# Nanobody design against a DUF559 domain protein

The target is a DUF559 domain-containing protein from Mesorhizobium sp.

Target sequence: MDLHIYPQHPVGKYRLDFAIPDKRIAIELDGHEYHKTKYQRTNDAKRDRWLYGQGWTVLRFTGTEIHQDLDRCLDEICTLVGVGRLNRPQK

Starting nanobody, numbered sequentially: QVQLVESGGGLVQAGGSLKVSCAASGRTFFLYTMAWFRQAPGKEREFVSGIDTAGRTYYADSVKGRFTISRDNTKNTVSLQMDSLKPEDTAVYYCAALSFFLRDIPDEDEYRYWGQGTQVTVSS

Computed backbone of the complex, before any changes:
Amino acid sequence: MDLHIYPQHPVGKYRLDFAIPDKRIAIELDGHEYHKTKYQRTNDAKRDRWLYGQGWTVLRFTGTEIHQDLDRCLDEICTLVGVGRLNRPQK
Amino acid sequence: QVQLVESGGGLVQAGGSLKVSCAASGRTFFLYTMAWFRQAPGKEREFVSGIDTAGRTYYADSVKGRFTISRDNTKNTVSLQMDSLKPEDTAVYYCAALSFFLRDIPDEDEYRYWGQGTQVTVSS
């Protein structure tokens, strides 16, 4: 009911940048101002697939969009958190 | 995008109590660290109290033990209960918000959104 977002949340061997555990939503900040290496991309993909297998949804935001469009990023989080049950009108 | 509106300020005698509240617009409230600042005439604005998205609370030394911050994410409010008030607590009290993302960005500790303030006056 009461939603909280926690920084540096552990799940298995990984530490999520941010999490809403009651919804099993991970929020990953891709804060590279520069290009990722192929190694970094592979590790991110493996982590995302493992989290998916554990029932987590991963939302990934770039540093650029957070810097340029923060309010939209926060609004997207709220939409996805509420998409299933609370935002669907009943006929 | 968040609008903050303070209320509950007023005149109170020293030793008394007062509760100020801040109402936030929109559904993103639970994603913000919230804080109270205050500014007395002729002084710089100073931190009073904060509460982060995980519910952890923080207090300036000058108010510890007398003030209690709380938040209600279902009502989009943050409140500051002020007990044992002193004349030096007289100030305009401001509600401020900082998104959970910005805590990890290498930047100055700046709150992005601010209310217009509510006046608290403590008479002797």

All structures and binding effects here are computed rather than measured, and they may be mistaken.

## Round 1

The binder's Arg27 goes to Lys, Thr28 to Glu and Phe101 to Trp. On the target, Arg27 bonds to Asp75 and Thr79, Thr28 touches Leu74 and Cys78, and Phe101 nestles among Ile27, Leu29, Phe61, Ile66, Leu70 and Leu74.

The variant badly underperforms the start in silico. No reliable binding geometry emerges. Trp may crowd the hydrophobic pocket, though any of the three could be responsible.

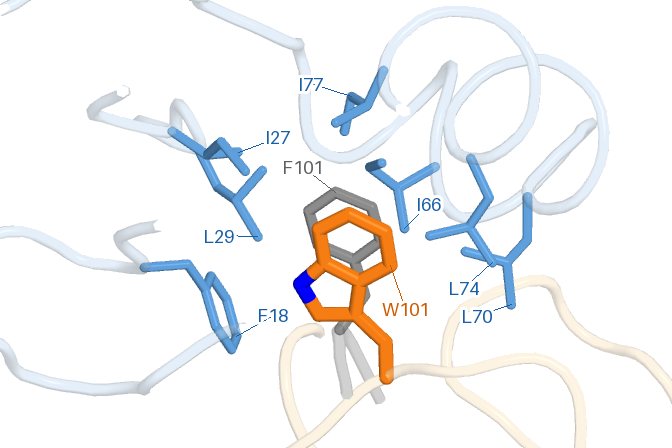
Phe101 to Trp near Ile27, Leu29 and Leu74, with the old side chain gray, the new one orange and target residues blue. These views use one predicted model apiece and draw its polar contacts as dashes; the description keeps to bonds found in a majority of the models.

## Round 2

CDR3 takes Ser99 to Ala and Leu102 to Tyr. Ser99 rests on target Leu70, while Leu102 has no lasting contact.

The pair is expected to help and becomes the current lead. Ala99 keeps Leu70, perhaps suiting that nonpolar neighbor better, and Tyr102 finds no stable partner. The contacts leave the gain unexplained.

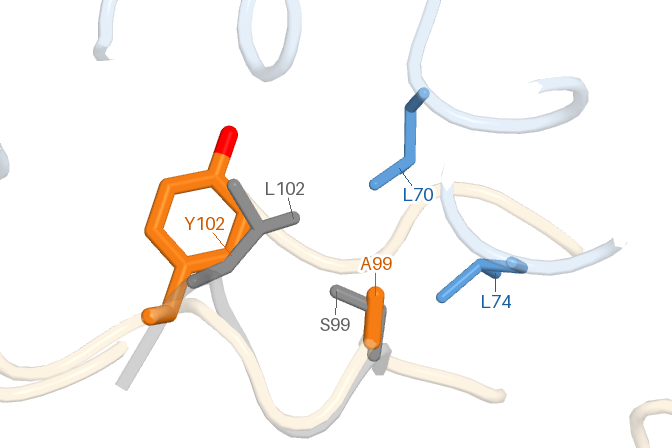
Ser99 to Ala and Leu102 to Tyr, with target Leu70 and Leu74.

## Round 3

Next come Arg27 to Glu in CDR1 and Ala54 to Gly in CDR2. Arg27 hydrogen-bonds to target Thr79 and the Asp75 backbone, and Ala54 touches target Tyr6.

Predicted binding is far worse than the current lead's. The model cannot place the binder with confidence, so the cause is unclear.

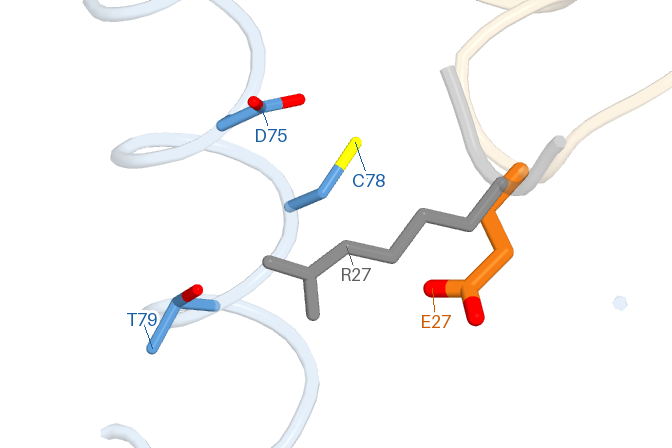
Arg27 to Glu beside target Asp75, Cys78 and Thr79.

## Round 4

The substitutions are Phe30 to Ile, Arg103 to Leu and Asp109 to Glu. Phe30 contacts target Leu3 and Ile20, Arg103 lies on target Phe18 near the like-charged Arg15, and Asp109 has no steady partner.

This set is expected to hurt. Ile30 keeps Leu3 but trades Ile20 for Val83, Leu103 keeps Phe18, and Glu109 stays unengaged. Losing the aromatic ring may outweigh any relief from charge repulsion.

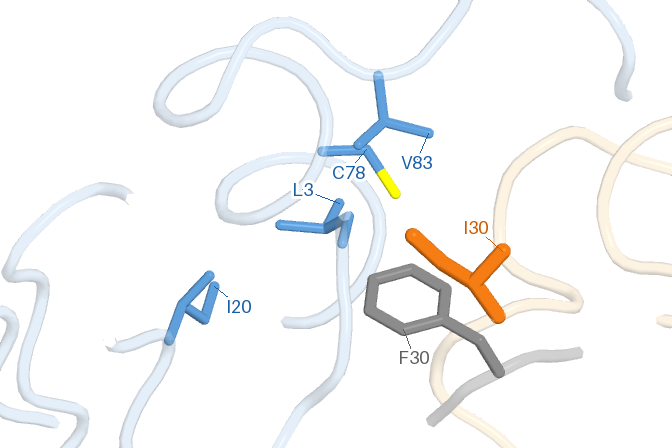
Phe30 to Ile among target Leu3, Ile20 and Val83.

## Round 5

Arg27 to Glu, again at the target's Asp75, Cys78 and Thr79, is paired with Arg56 to Ser. Arg56 only grazes target Pro7.

The combination is predicted to be severely damaging. Glu27 merely brushes Cys78, Ser56 holds nothing, and the binder's Phe101 loses target Phe61 and Leu74. That loosened pocket packing may explain the drop.

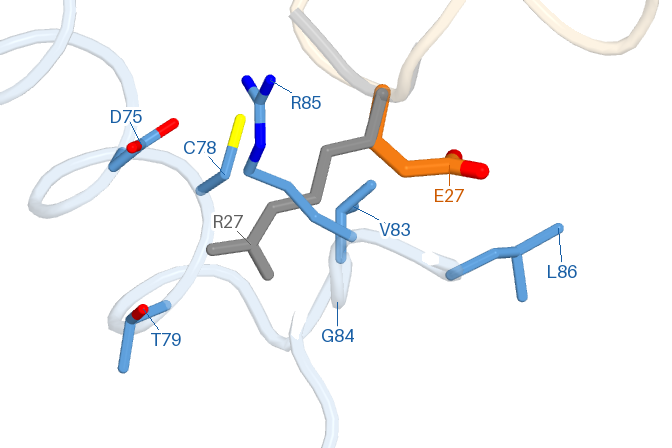
Arg27 to Glu with target Asp75, Cys78, Thr79 and Val83.

## Round 6

Ala54 to Gly is combined with Glu110 to Ala. Ala54 leans on target Tyr6, and Glu110 makes no persistent contact.

This version outperforms the current lead in silico and replaces it. Gly54 lightly touches target Ile5 and Tyr6, while Ala110 stays free. The binder's Tyr102 gains target Ile66, and Arg103 leaves Phe18. Glycine may let CDR2 settle against the target backbone, but the credit cannot be divided.

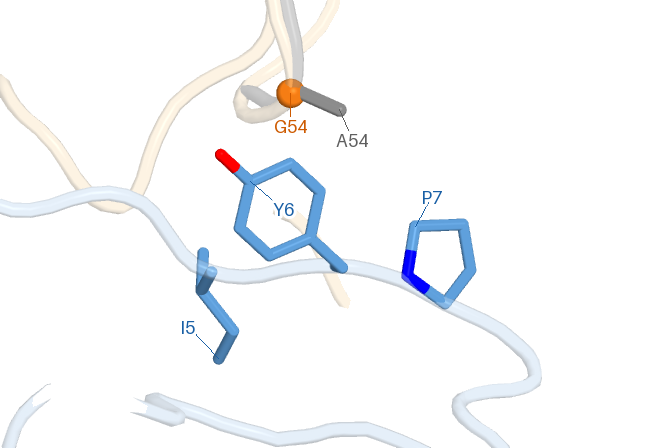
Ala54 to Gly next to target Ile5, Tyr6 and Pro7.

## Round 7

This round makes Arg27 to Glu, Ala99 to Ser and Glu108 to Leu. Arg27 hydrogen-bonds to target Thr79 and the backbones of Asp75 and Val83. Ala99 touches target Leu70, and Glu108 has no regular partner.

The trio is predicted to bind much worse. Glu27 skims the target around Cys78 and Val83, Ser99 retains Leu70, and Leu108 stays unengaged. The lost hydrogen bonds may matter in this combination.

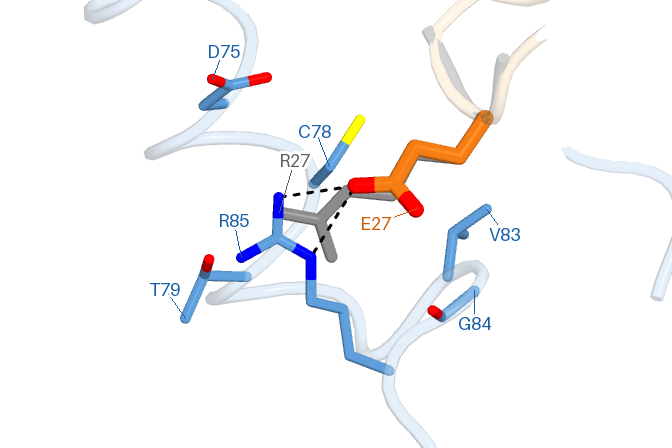
Arg27 to Glu near target Asp75, Thr79 and Val83.

## Round 8

Phe30 goes to Trp, Gly54 to Arg and Phe101 to Val. Phe30 covers target Leu3, Ile20, Cys78 and Val83, Gly54 skirts target Ile5 and Tyr6, and Phe101 occupies the hydrophobic pocket.

In silico, the result underperforms by a wide margin. Trp30 keeps most contacts and Arg54 meets Tyr6, but the binder shifts. Val101 leaves the pocket, Phe100 moves in, and framework Asn73 loses its hydrogen bond to target Leu3. Valine is probably too small for this site.

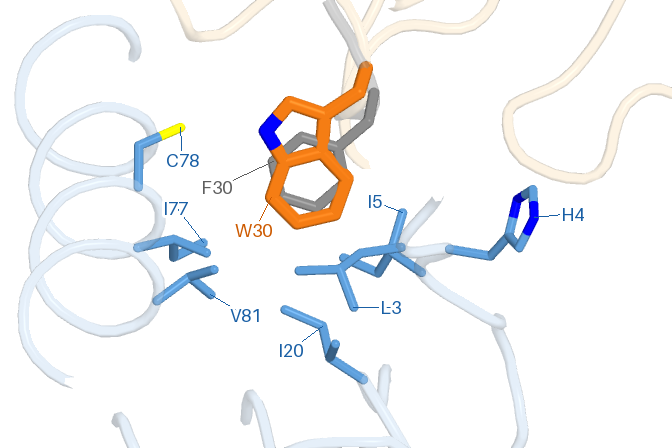
Phe30 to Trp among target Leu3, Ile20 and Cys78.

## Round 9

Gly54 to Tyr comes with Arg112 to Asn. Gly54 sits by target Ile5 and Tyr6, while Arg112 touches target Leu70 and forms a salt bridge with Asp71.

These are expected to hurt greatly. Neutral Asn112 keeps Leu70 but cannot form the salt bridge. Tyr54 lies on Tyr6 and Pro7, and its bulk may pry the framework away, since Asn73 and Thr74 release target Leu3 and Asp2.

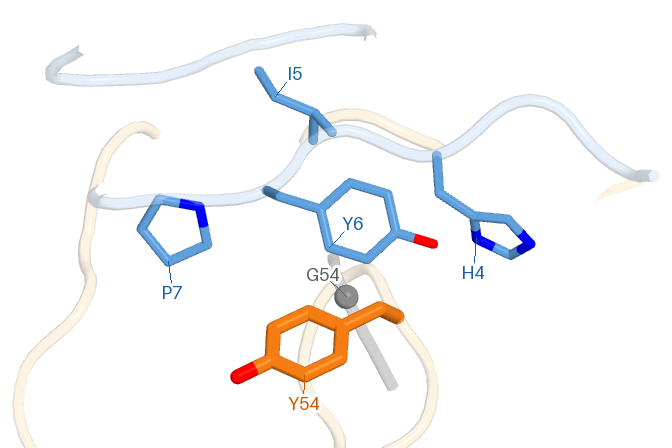
Gly54 to Tyr by target Ile5, Tyr6 and Pro7.

## Round 10

The binder takes Gly54 to Ala, Ala99 to Ser and Tyr102 to Ile. The first two border target Tyr6 and Leu70, respectively. Tyr102 touches target Ile66 and hydrogen-bonds to His67.

Binding is predicted to be worse. Ala54 packs against Tyr6 and Ser99 against Leu70, while Ile102 loses both partners. The exchange may leave a hydrophobic side chain exposed with nothing in return.

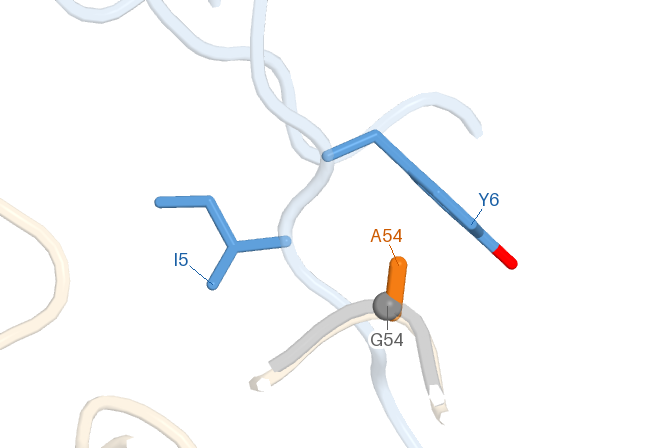
Gly54 to Ala alongside target Ile5 and Tyr6.

## Round 11

Gly54 to Ala and Ala99 to Ser return, now with Tyr102 to Glu, replacing the ring at target Ile66 and His67.

They are predicted to be tolerated, with essentially no change, and the current lead stays. Glu102 also loses both partners, so those contacts look dispensable. Only this position differs from round 10, suggesting that an unengaged residue here is better polar than greasy.

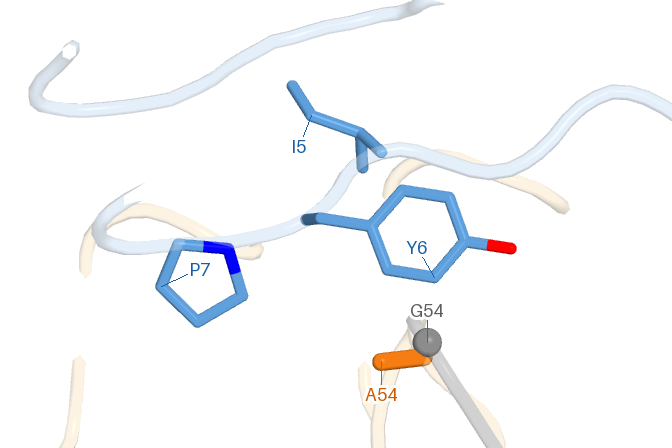
Gly54 to Ala with target Ile5, Tyr6 and Pro7.

## Round 12

Arg27 to Glu joins Leu98 to Lys and Glu108 to Leu. Arg27 bonds to target Asp75, Thr79 and Val83, and neither CDR3 residue has a steady contact.

The set is predicted to be advantageous and becomes the current lead. Glu27 only grazes Val83, and Lys98 and Leu108 stay unengaged. The binder's Phe30 trades target Ile20 for Ile5, Arg103 regains Phe18, and Thr28 lets go of Leu74 and Cys78.

Arg27's hydrogen bonds are therefore not essential. Round 7 differs only in having Leu98 and Ser99, so Lys98, Ala99 or both seem to make the difference, perhaps through loop shape or charge balance.

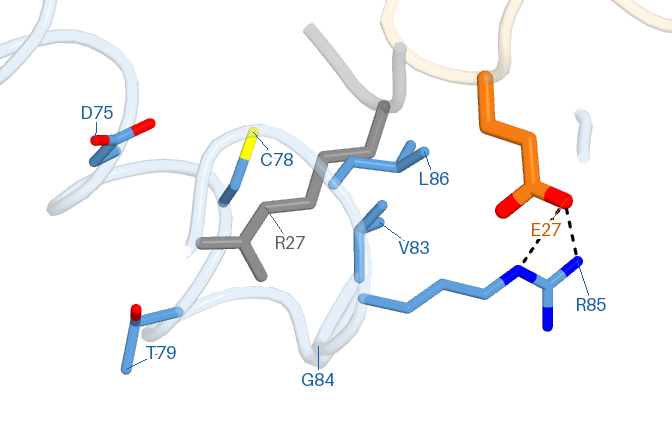
Arg27 to Glu with target Asp75, Cys78 and Val83.

## Round 13

Ala99 goes to Tyr and Arg103 to Lys. They contact target Leu70 and Phe18, respectively.

The variant performs about equally in silico and is not kept. Tyr99 adds target Leu74, but the binder's Phe100 loses it, and Lys103 leaves Phe18. The gains and losses may cancel.

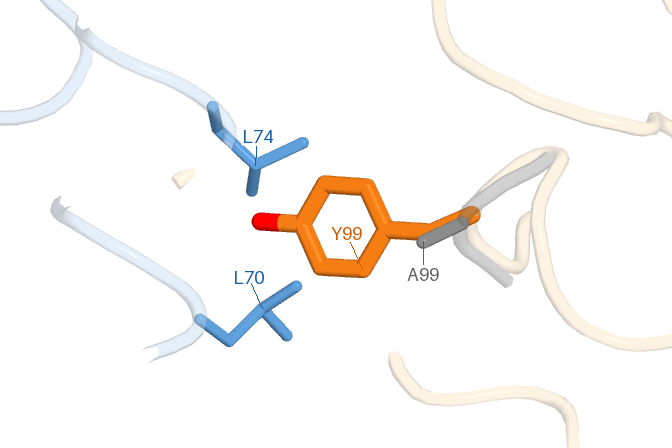
Ala99 to Tyr against target Leu70 and Leu74.

## Round 14

Phe30 to Met is tried with Thr53 to Val. Phe30 touches target Leu3, Ile5 and Val83, and Thr53 packs against Ile5 while hydrogen-bonding to its backbone.

The pair is predicted to be highly damaging. Met30 contacts Leu3 and Cys78, and Val53 keeps the packing but lacks a hydroxyl for the bond. Framework contacts with target Asp2 and Leu3 also vanish, suggesting a weaker hold on the N-terminal segment.

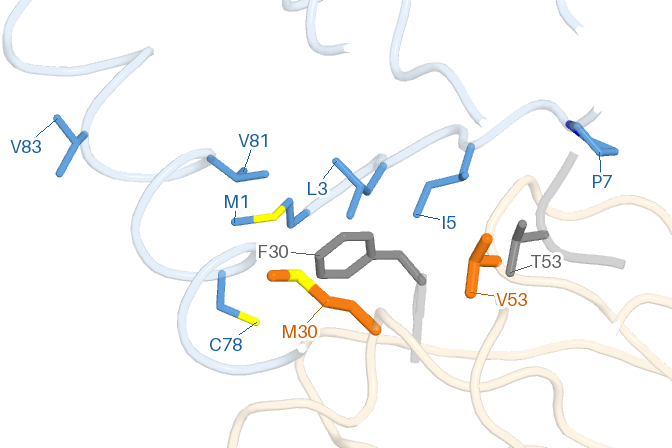
Phe30 to Met and Thr53 to Val, near target Leu3, Ile5 and Val83.

## Round 15

Gly54 to Tyr accompanies Phe101 to Val. Gly54 shares a backbone hydrogen bond with target Ile5, and Phe101 reaches across the pocket from Ile27 to Ile77.

Much worse binding is predicted. Tyr54 touches Tyr6 and Pro7 without that bond, and Val101 retains only Leu29 and Ile66. An underfilled pocket and a crowded backbone contact could both contribute.

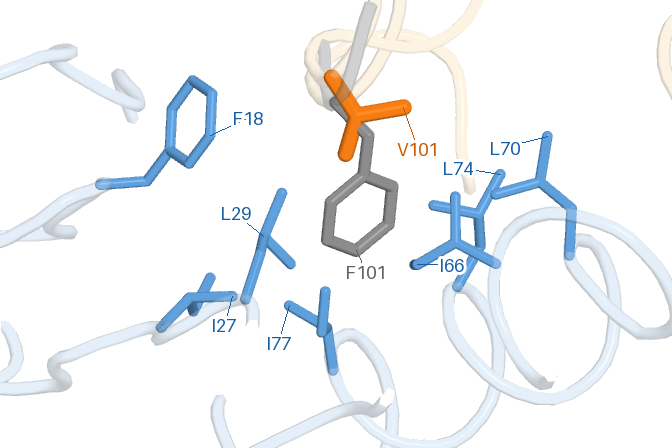
Phe101 to Val amid target Ile27, Leu29, Ile66 and Leu74.

## Round 16

Phe30 goes to Asn, Gly54 to Asp and Arg112 to Thr. Phe30 touches target Leu3, Ile5 and Val83, Gly54 bonds to Ile5, and Arg112 pairs with Asp71.

This design underperforms heavily in silico. It docks differently, with Asn30 near target Gly31 and His32, Asp54 near Ile66 and Thr112 on Pro7 and Pro89. Changing three anchors together probably undermines the original arrangement.

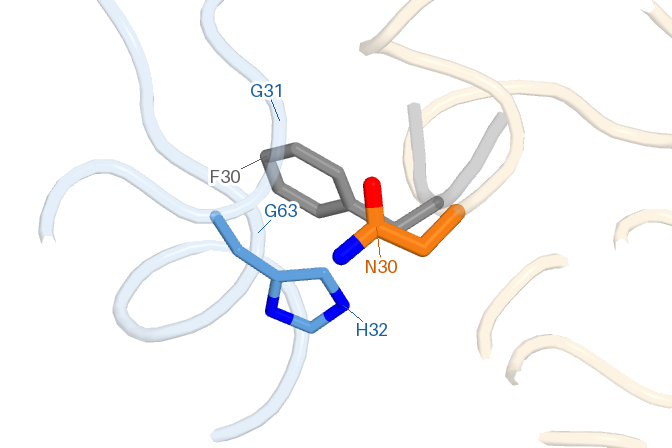
Phe30 to Asn with target Gly31, His32 and Gly63, the old binder overlaid on the new pose.

## The final design

The best design comes from round 12 and is predicted to bind far better than the start, with a confidently modelled interface. It carries Glu27, Gly54, Lys98, Ala99, Tyr102, Leu108 and Ala110.

Final sequence: QVQLVESGGGLVQAGGSLKVSCAASGETFFLYTMAWFRQAPGKEREFVSGIDTGGRTYYADSVKGRFTISRDNTKNTVSLQMDSLKPEDTAVYYCAAKAFFYRDIPDLDAYRYWGQGTQVTVSS

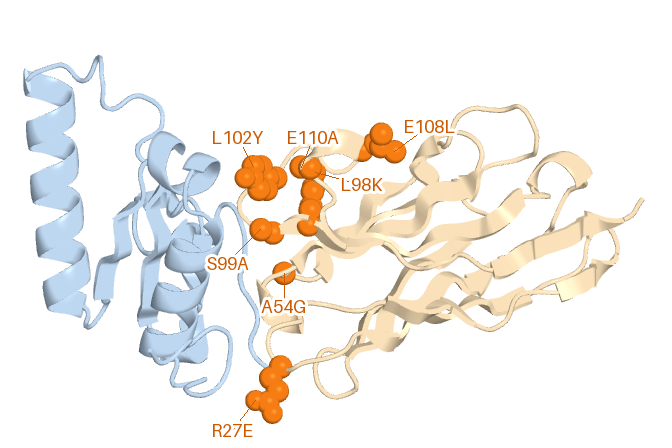
The final complex, with the target pale blue, the binder pale orange and changed side chains as orange spheres.

## What this target wants

The predictions favor the binder's Phe100 and Phe101 in the hydrophobic surface formed by target Phe18, Ile27, Leu29, Ile66, Leu70, Leu74 and Ile77. Along the target's N-terminal segment, they favor aromatic Phe30, a hydroxyl at 53, a tiny residue at 54 and framework Asn73 bonding to the Leu3 backbone. Positively charged Arg112 complements target Asp71.

Binder positions 99, 102 and 103 allow some variation, while Glu27 depends on its sequence context. The predictions argue against resizing Phe101, replacing Phe30 or Thr53, adding bulk or charge at 54, and neutralizing 112. Each of those substitutions came with others, so its individual cost is an inference.